The binder covers a surface near the N-terminus of its target, a katanin p80 WD40 repeat-containing subunit B1-1-like protein from rosids. That surface combines an extended loop with neighbouring, largely hydrophobic strands.

Target sequence: MAKRGYKLRDVNCLNIGKKGCRLFVTGGDDHKVNVWEIGKPTSLKSLCGHTSPVESVAFDSAEVLVLAGASSGVIKQWDLQEAKMVRTLSGHRSNCTAVEFHPFGEFFASGSMDTNLKIWDIRKKGCIHTYKGHTQGISTIKFTPDGRWVVSGGFDNVVKVIIDHELYQL

Starting binder, a 74-residue helical minibinder: SEEEKRELAAKLRRLFGKVLEAAQENGNEELFGDAEEFLREMLKKEIEDPQDLKDAYEIDDEVKNEALSAYRAS

In silico complex, binder last:
Amino acid sequence: MAKRGYKLRDVNCLNIGKKGCRLFVTGGDDHKVNVWEIGKPTSLKSLCGHTSPVESVAFDSAEVLVLAGASSGVIKQWDLQEAKMVRTLSGHRSNCTAVEFHPFGEFFASGSMDTNLKIWDIRKKGCIHTYKGHTQGISTIKFTPDGRWVVSGGFDNVVKVIIDHELYQL
Amino acid sequence: SEEEKRELAAKLRRLFGKVLEAAQENGNEELFGDAEEFLREMLKKEIEDPQDLKDAYEIDDEVKNEALSAYRAS
Repeated sequence: MAKRGYKLRDVNCLNIGKKGCRLFVTGGDDHKVNVWEIGKPTSLKSLCGHTSPVESVAFDSAEVLVLAGASSGVIKQWDLQEAKMVRTLSGHRSNCTAVEFHPFGEFFASGSMDTNLKIWDIRKKGCIHTYKGHTQGISTIKFTPDGRWVVSGGFDNVVKVIIDHELYQL
Repeated sequence: SEEEKRELAAKLRRLFGKVLEAAQENGNEELFGDAEEFLREMLKKEIEDPQDLKDAYEIDDEVKNEALSAYRAS
């Protein structure tokens, strides 16, 4: 019988909740999003519904919502209290490698191997805006702490700073 | 195998990199111990062979200490 060896292959991404730094969210090749509490031997919640490996995860600042981006490019939004999928968001054509909530919680950004950075409203279906500045896939996204700028880095080794006037108007 | 060990180390470095980022943002060194406890429990669930598990714990500890040293140097 085959042994699994030294693999942690079911975990591709991890993030730590910023509210109390006691919760972790993980996503992996098993297509599951798991929420863990430090000091507990089993996951608190297992969020099922993705049909491809999960490549990116994020908590909102209040630790109420989770985003998960999959290798198919599909993004799912989950309500942690009810352990239910709230939305499925399509638009990326390839691996969704990065998801990140806006610091004030009204928007989130996603980056993909399709070279697009997309901005989504938390409460609405559909993408608000698509930024096409990268020539290769996006690997990382962060909002500035004041929420006025989104910064992305790509596999083209270029860091882009994107001014989003829609974020200013909020 | 040595390839499998390198793959585990790379994944653990990615995960402890997130811990380092969070520890720097919050000024909270305890996150390293908390994260190590979490990762050890995951390894225990995934690895059946006692010797492989012991080797994995050694790699986990090495990666954690690398990240912790970077935090203290910052």

Binder helices 1 and 3 flank the target's loop residue Tyr6. Helix 1 continues along target Leu8, Val11, Leu14 and Ile16, while helix 2 lies against target Phe24, Thr26, Trp36 and Ile38. All structures and outcomes here are computed, with no experiment behind them.

## Design 1: E25A+A35N

E25A+A35N is predicted to lower affinity, and no reliable pose emerges. In the starting design, binder Glu25 forms a salt bridge with target Lys18, and binder Ala35 rests on target Phe24. Alanine removes the charge and asparagine brings a polar amide to an aromatic surface, so either could be responsible.

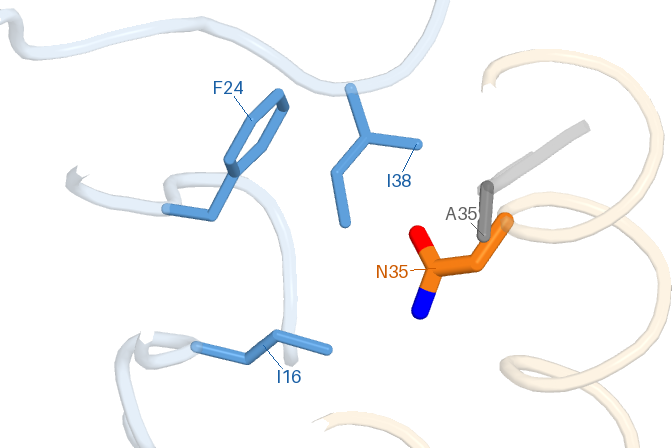
A35N near target Ile16, Phe24 and Ile38, with the old side chain gray, the new one orange and target residues blue. Each close-up shows one of several predicted models, with close polar atoms joined by dashes; a bond that most other predictions lack is treated as absent in the text.

## Design 2: K18D+D55E

The predicted effect of K18D+D55E is much stronger binding, and this becomes the working design. Binder position 18 only grazes target Leu14 before and after. Binder Glu55, like the shorter aspartate, packs against and hydrogen-bonds to target Tyr6.

Elsewhere, binder Lys11 trades a hydrogen bond to target Val11's backbone for one to Asn12, binder Arg14 bonds to the backbone of target Glu55 and Thr97, and binder Ala35 leaves target Phe24. The binder may be settling differently, but neither mutation can be credited alone.

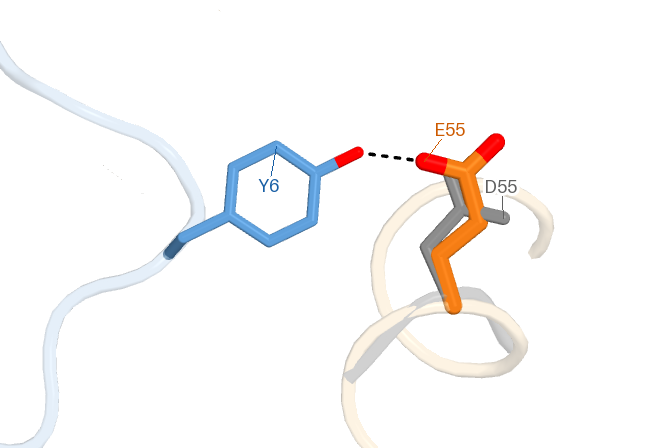
D55E beside target Tyr6, with the old binder superposed on the new pose.

## Design 3: E7Y+L15R+A56T

E7Y+L15R+A56T is computed to be very unfavorable for binding, leaving the binder's placement uncertain. In the working design, Glu7 has no lasting target contact and Ala56 just brushes target Tyr6. Binder Leu15 sits on target Val11, Cys13 and Leu14, so a charged arginine on that greasy patch is the main suspect.

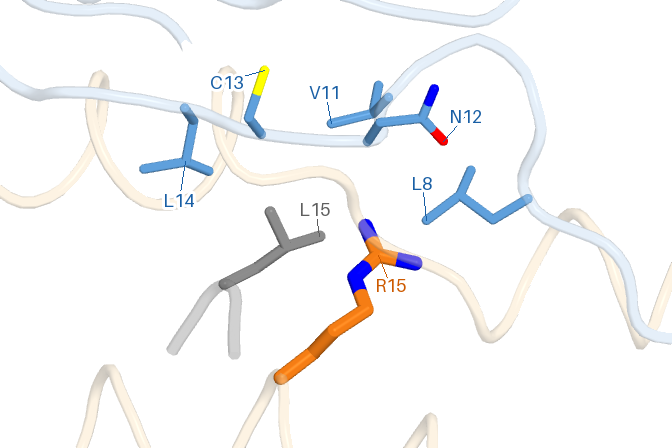
L15R among target Leu8, Val11, Asn12, Cys13 and Leu14, superposed on the earlier pose.

## Design 4: D34H

D34H behaves as an improved binder in the model and is carried forward. Both side chains, on helix 2, touch target Ile38. A mostly neutral ring plausibly suits that hydrophobic neighbour better than a carboxylate does.

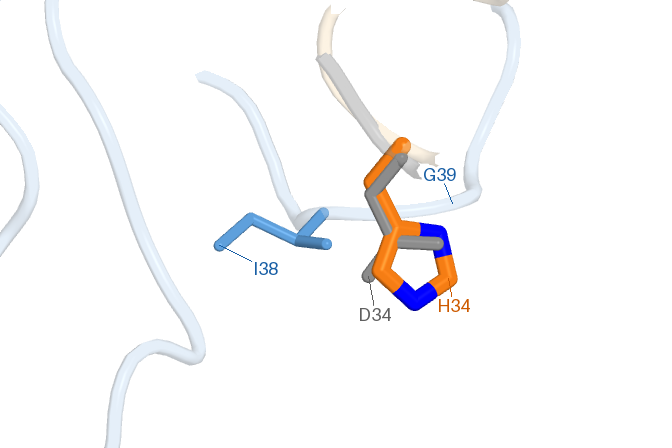
D34H beside target Ile38 and Gly39.

## Design 5: L8M+F38Y+A56G

For L8M+F38Y+A56G, predicted binding strength drops sharply, and no dependable pose remains. Binder Leu8 had leaned on target Tyr6, and binder Phe38 on target Val11, Phe24, Thr26 and Trp36. Tyrosine may bury a hydroxyl in that cluster, methionine is more flexible than leucine, and glycine could loosen helix 3. Their effects cannot be separated.

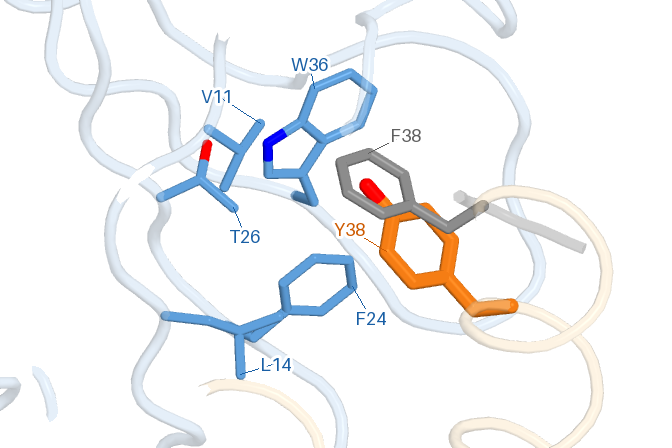
F38Y among target Val11, Leu14, Phe24, Thr26 and Trp36.

## Design 6: A22F+D49E+E55W

After A22F+D49E+E55W, the binder is expected to hold on far more loosely than the working design, without a clear docking position. Large aromatics replace binder Ala22, which meets target Ile16, and binder Glu55, which hydrogen-bonds to target Tyr6. Crowding at either site seems a likelier cause than the conservative change at binder Asp49, a loop residue without a steady target partner.

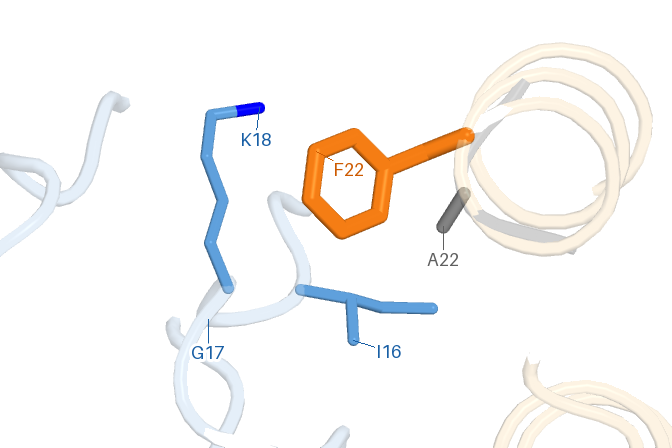
A22F near target Ile16, Gly17 and Lys18, superposed on the earlier pose.

## Design 7: E21R+E25P+A56N

E21R+E25P+A56N is predicted to lower affinity greatly, and the complex is no longer modelled with confidence. Binder Glu21 and Glu25 had paired with target Lys142 and Lys18, respectively. Both acids go, arginine may repel Lys142, and proline could distort helix 1. Any contribution from binder Asn56 is hidden among these changes.

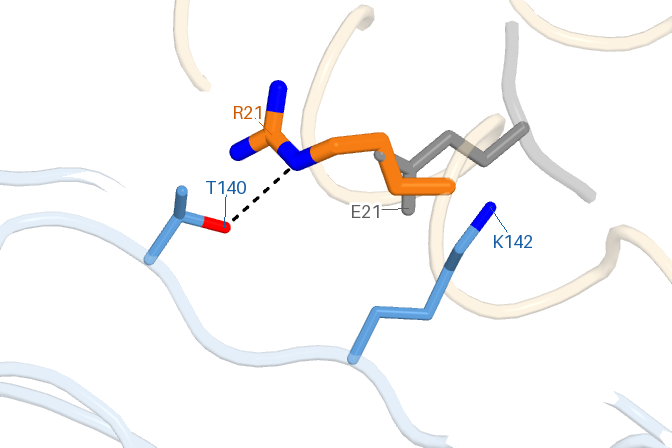
E21R near target Thr140 and Lys142.

## Design 8: E48D

The predicted effect of E48D is much weaker binding, with no trustworthy pose. Binder Glu48 lies in a loop and makes no consistent target contact, so the contacts do not explain this result.

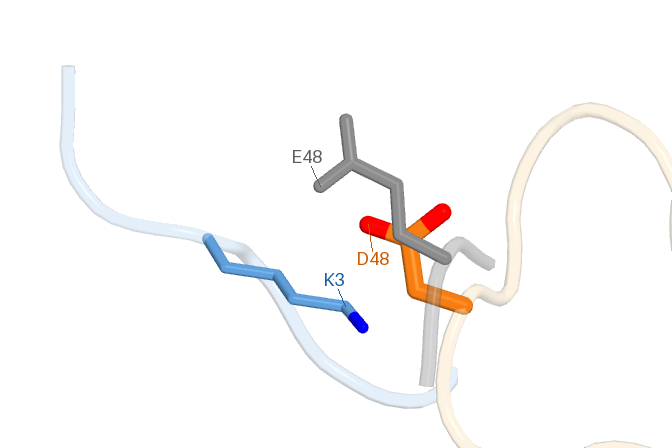
E48D near target Lys3, superposed on the earlier pose.

## Design 9: F38L

F38L is computed to be strongly unfavorable, and the binder fails to dock convincingly. This time the position is tested alone. Leucine is still hydrophobic, but probably lacks the size and flat face that let binder Phe38 fit against target Val11, Phe24, Thr26 and Trp36.

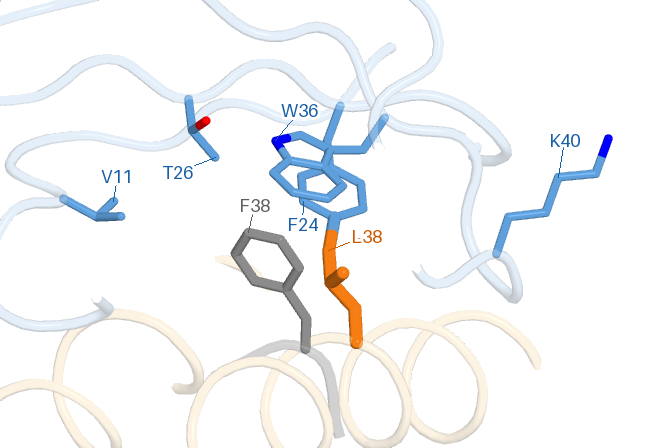
F38L among target Val11, Phe24, Thr26, Trp36 and Lys40.

## Design 10: V19D+L31A

V19D+L31A behaves as a badly compromised binder in the model, with its position unresolved. Binder Val19 had lightly touched target Leu14 and Ile16, and binder Leu31 had covered target Cys21. A charge beside hydrophobic residues, the lost leucine bulk, or both could be the cause.

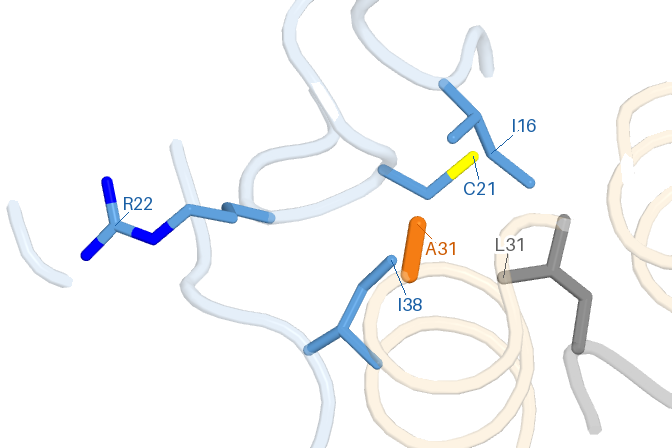
L31A near target Ile16, Cys21, Arg22 and Ile38, superposed on the earlier pose.

## Design 11: E4D

For E4D, predicted binding strength shrinks greatly. Binder Glu4 lies against target Tyr6, whereas aspartate keeps no stable target contact, and binder Lys11 also stops packing against target Asn12. The charge is unchanged, so reach, or aspartate's poorer helix propensity, probably matters.

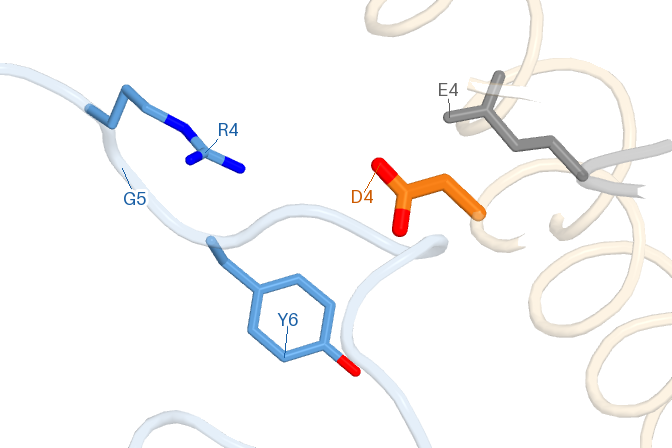
E4D beside target Arg4, Gly5 and Tyr6.

## Design 12: H34W

After H34W, the binder is expected to grip far more loosely than the working design. Tryptophan still touches target Ile38. Binder Lys11 regains its hydrogen bond to target Val11's backbone, while binder Glu46 loses packing with target Arg9. The larger ring may nudge the binder out of position, though these small shifts hardly explain so large a loss.

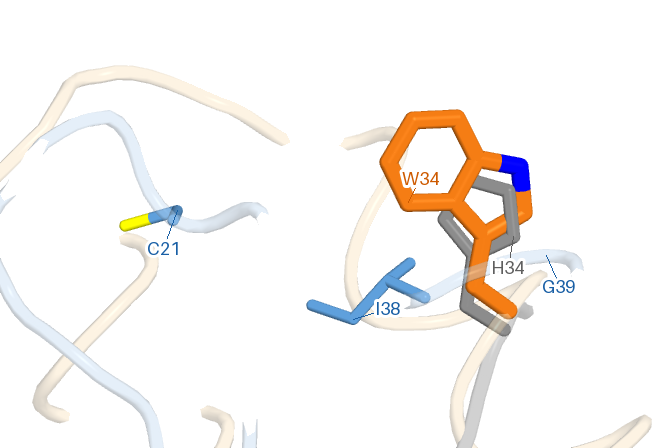
H34W near target Cys21, Ile38 and Gly39.

## Design 13: E21L

E21L is predicted to lower affinity. Leucine still lies along target Lys142 but cannot form glutamate's salt bridge. New packing between binder Glu46 and target Asp10 apparently does not compensate, suggesting that the charge at binder position 21 is useful.

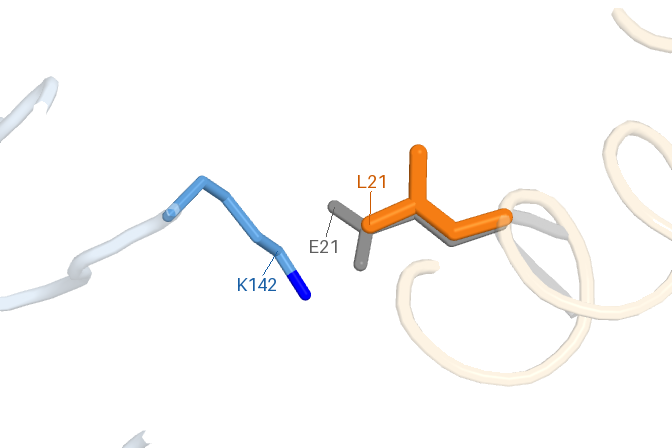
E21L beside target Lys142.

## Design 14: S1G+D18K+M42Q

The predicted effect of S1G+D18K+M42Q is stronger binding, making this the working design. Binder Gly1 skims target Tyr6 as serine did, and the restored binder Lys18 just reaches target Leu14 and Asn15. Binder Gln42 keeps methionine's contact with target Val11 but loses the one with Trp36. Nothing here clearly explains the gain or ties it to one mutation.

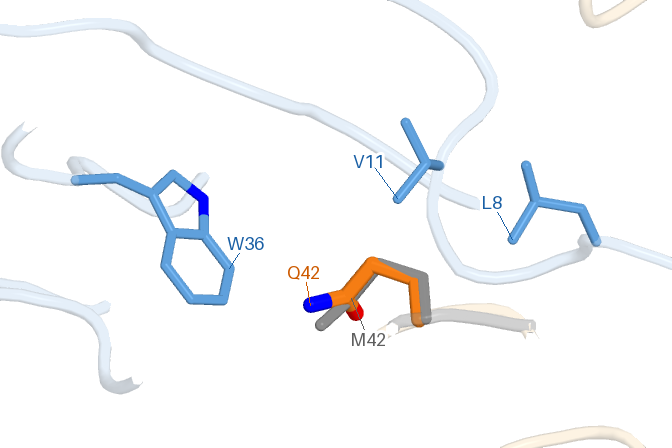
M42Q near target Leu8, Val11 and Trp36.

## Design 15: D52V

D52V is computed to be about neutral for binding, so the working design stays. Binder Asp52 packs against and hydrogen-bonds to target Tyr6. Valine gives up that bond but touches both target Gly5 and Tyr6, and the extra packing may offset the loss.

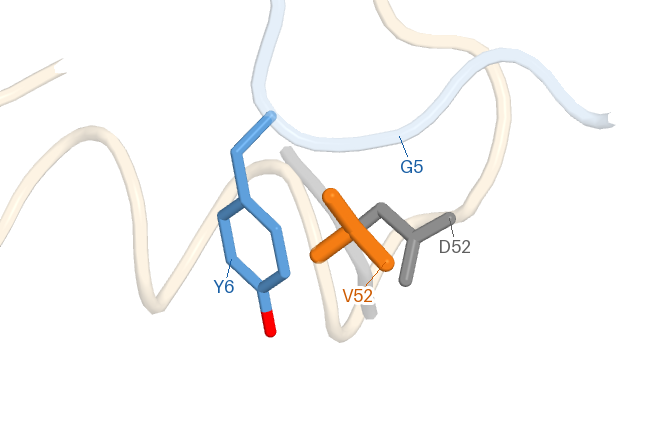
D52V beside target Gly5 and Tyr6.

## What this target wants

The best overall is design 14, which differs from the start by S1G+D34H+M42Q+D55E. Its interface is confidently modelled, and it is predicted to bind far better than the starting design.

Final sequence: GEEEKRELAAKLRRLFGKVLEAAQENGNEELFGHAEEFLREQLKKEIEDPQDLKEAYEIDDEVKNEALSAYRAS

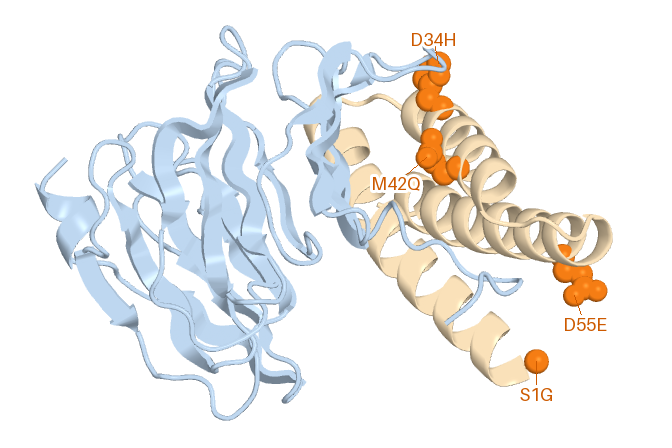
The whole final complex, with the target pale blue, the binder pale orange and side chains that differ from the start as orange spheres.

The predictions favor surrounding target Tyr6, here with binder Glu4, Lys5, Leu8, Asp52 and Glu55. Position 4 prefers glutamate to aspartate, while position 52 accepts valine. Further along the target, binder Lys11 hydrogen-bonds to the Leu8 backbone and to Asn12, and binder Glu46 engages Arg9 and the adjacent backbone.

On the hydrophobic strands, the predictions favor phenylalanine at binder position 38, against target Val11, Phe24, Thr26 and Trp36. Beside target Ile38, binder position 34 does better with histidine than with aspartate or tryptophan. Binder Leu15, Ala22 and Leu31 also look worth keeping nonpolar and similar in size, although they were only changed alongside other mutations.

At the edges, the predictions favor glutamate at binder position 21, near target Lys142, and less certainly at 25, opposite target Lys18. They argue against removing those charges, putting charges on the hydrophobic patch, or assuming that conservative swaps are safe: E4D, F38L and E48D each bring a large predicted loss.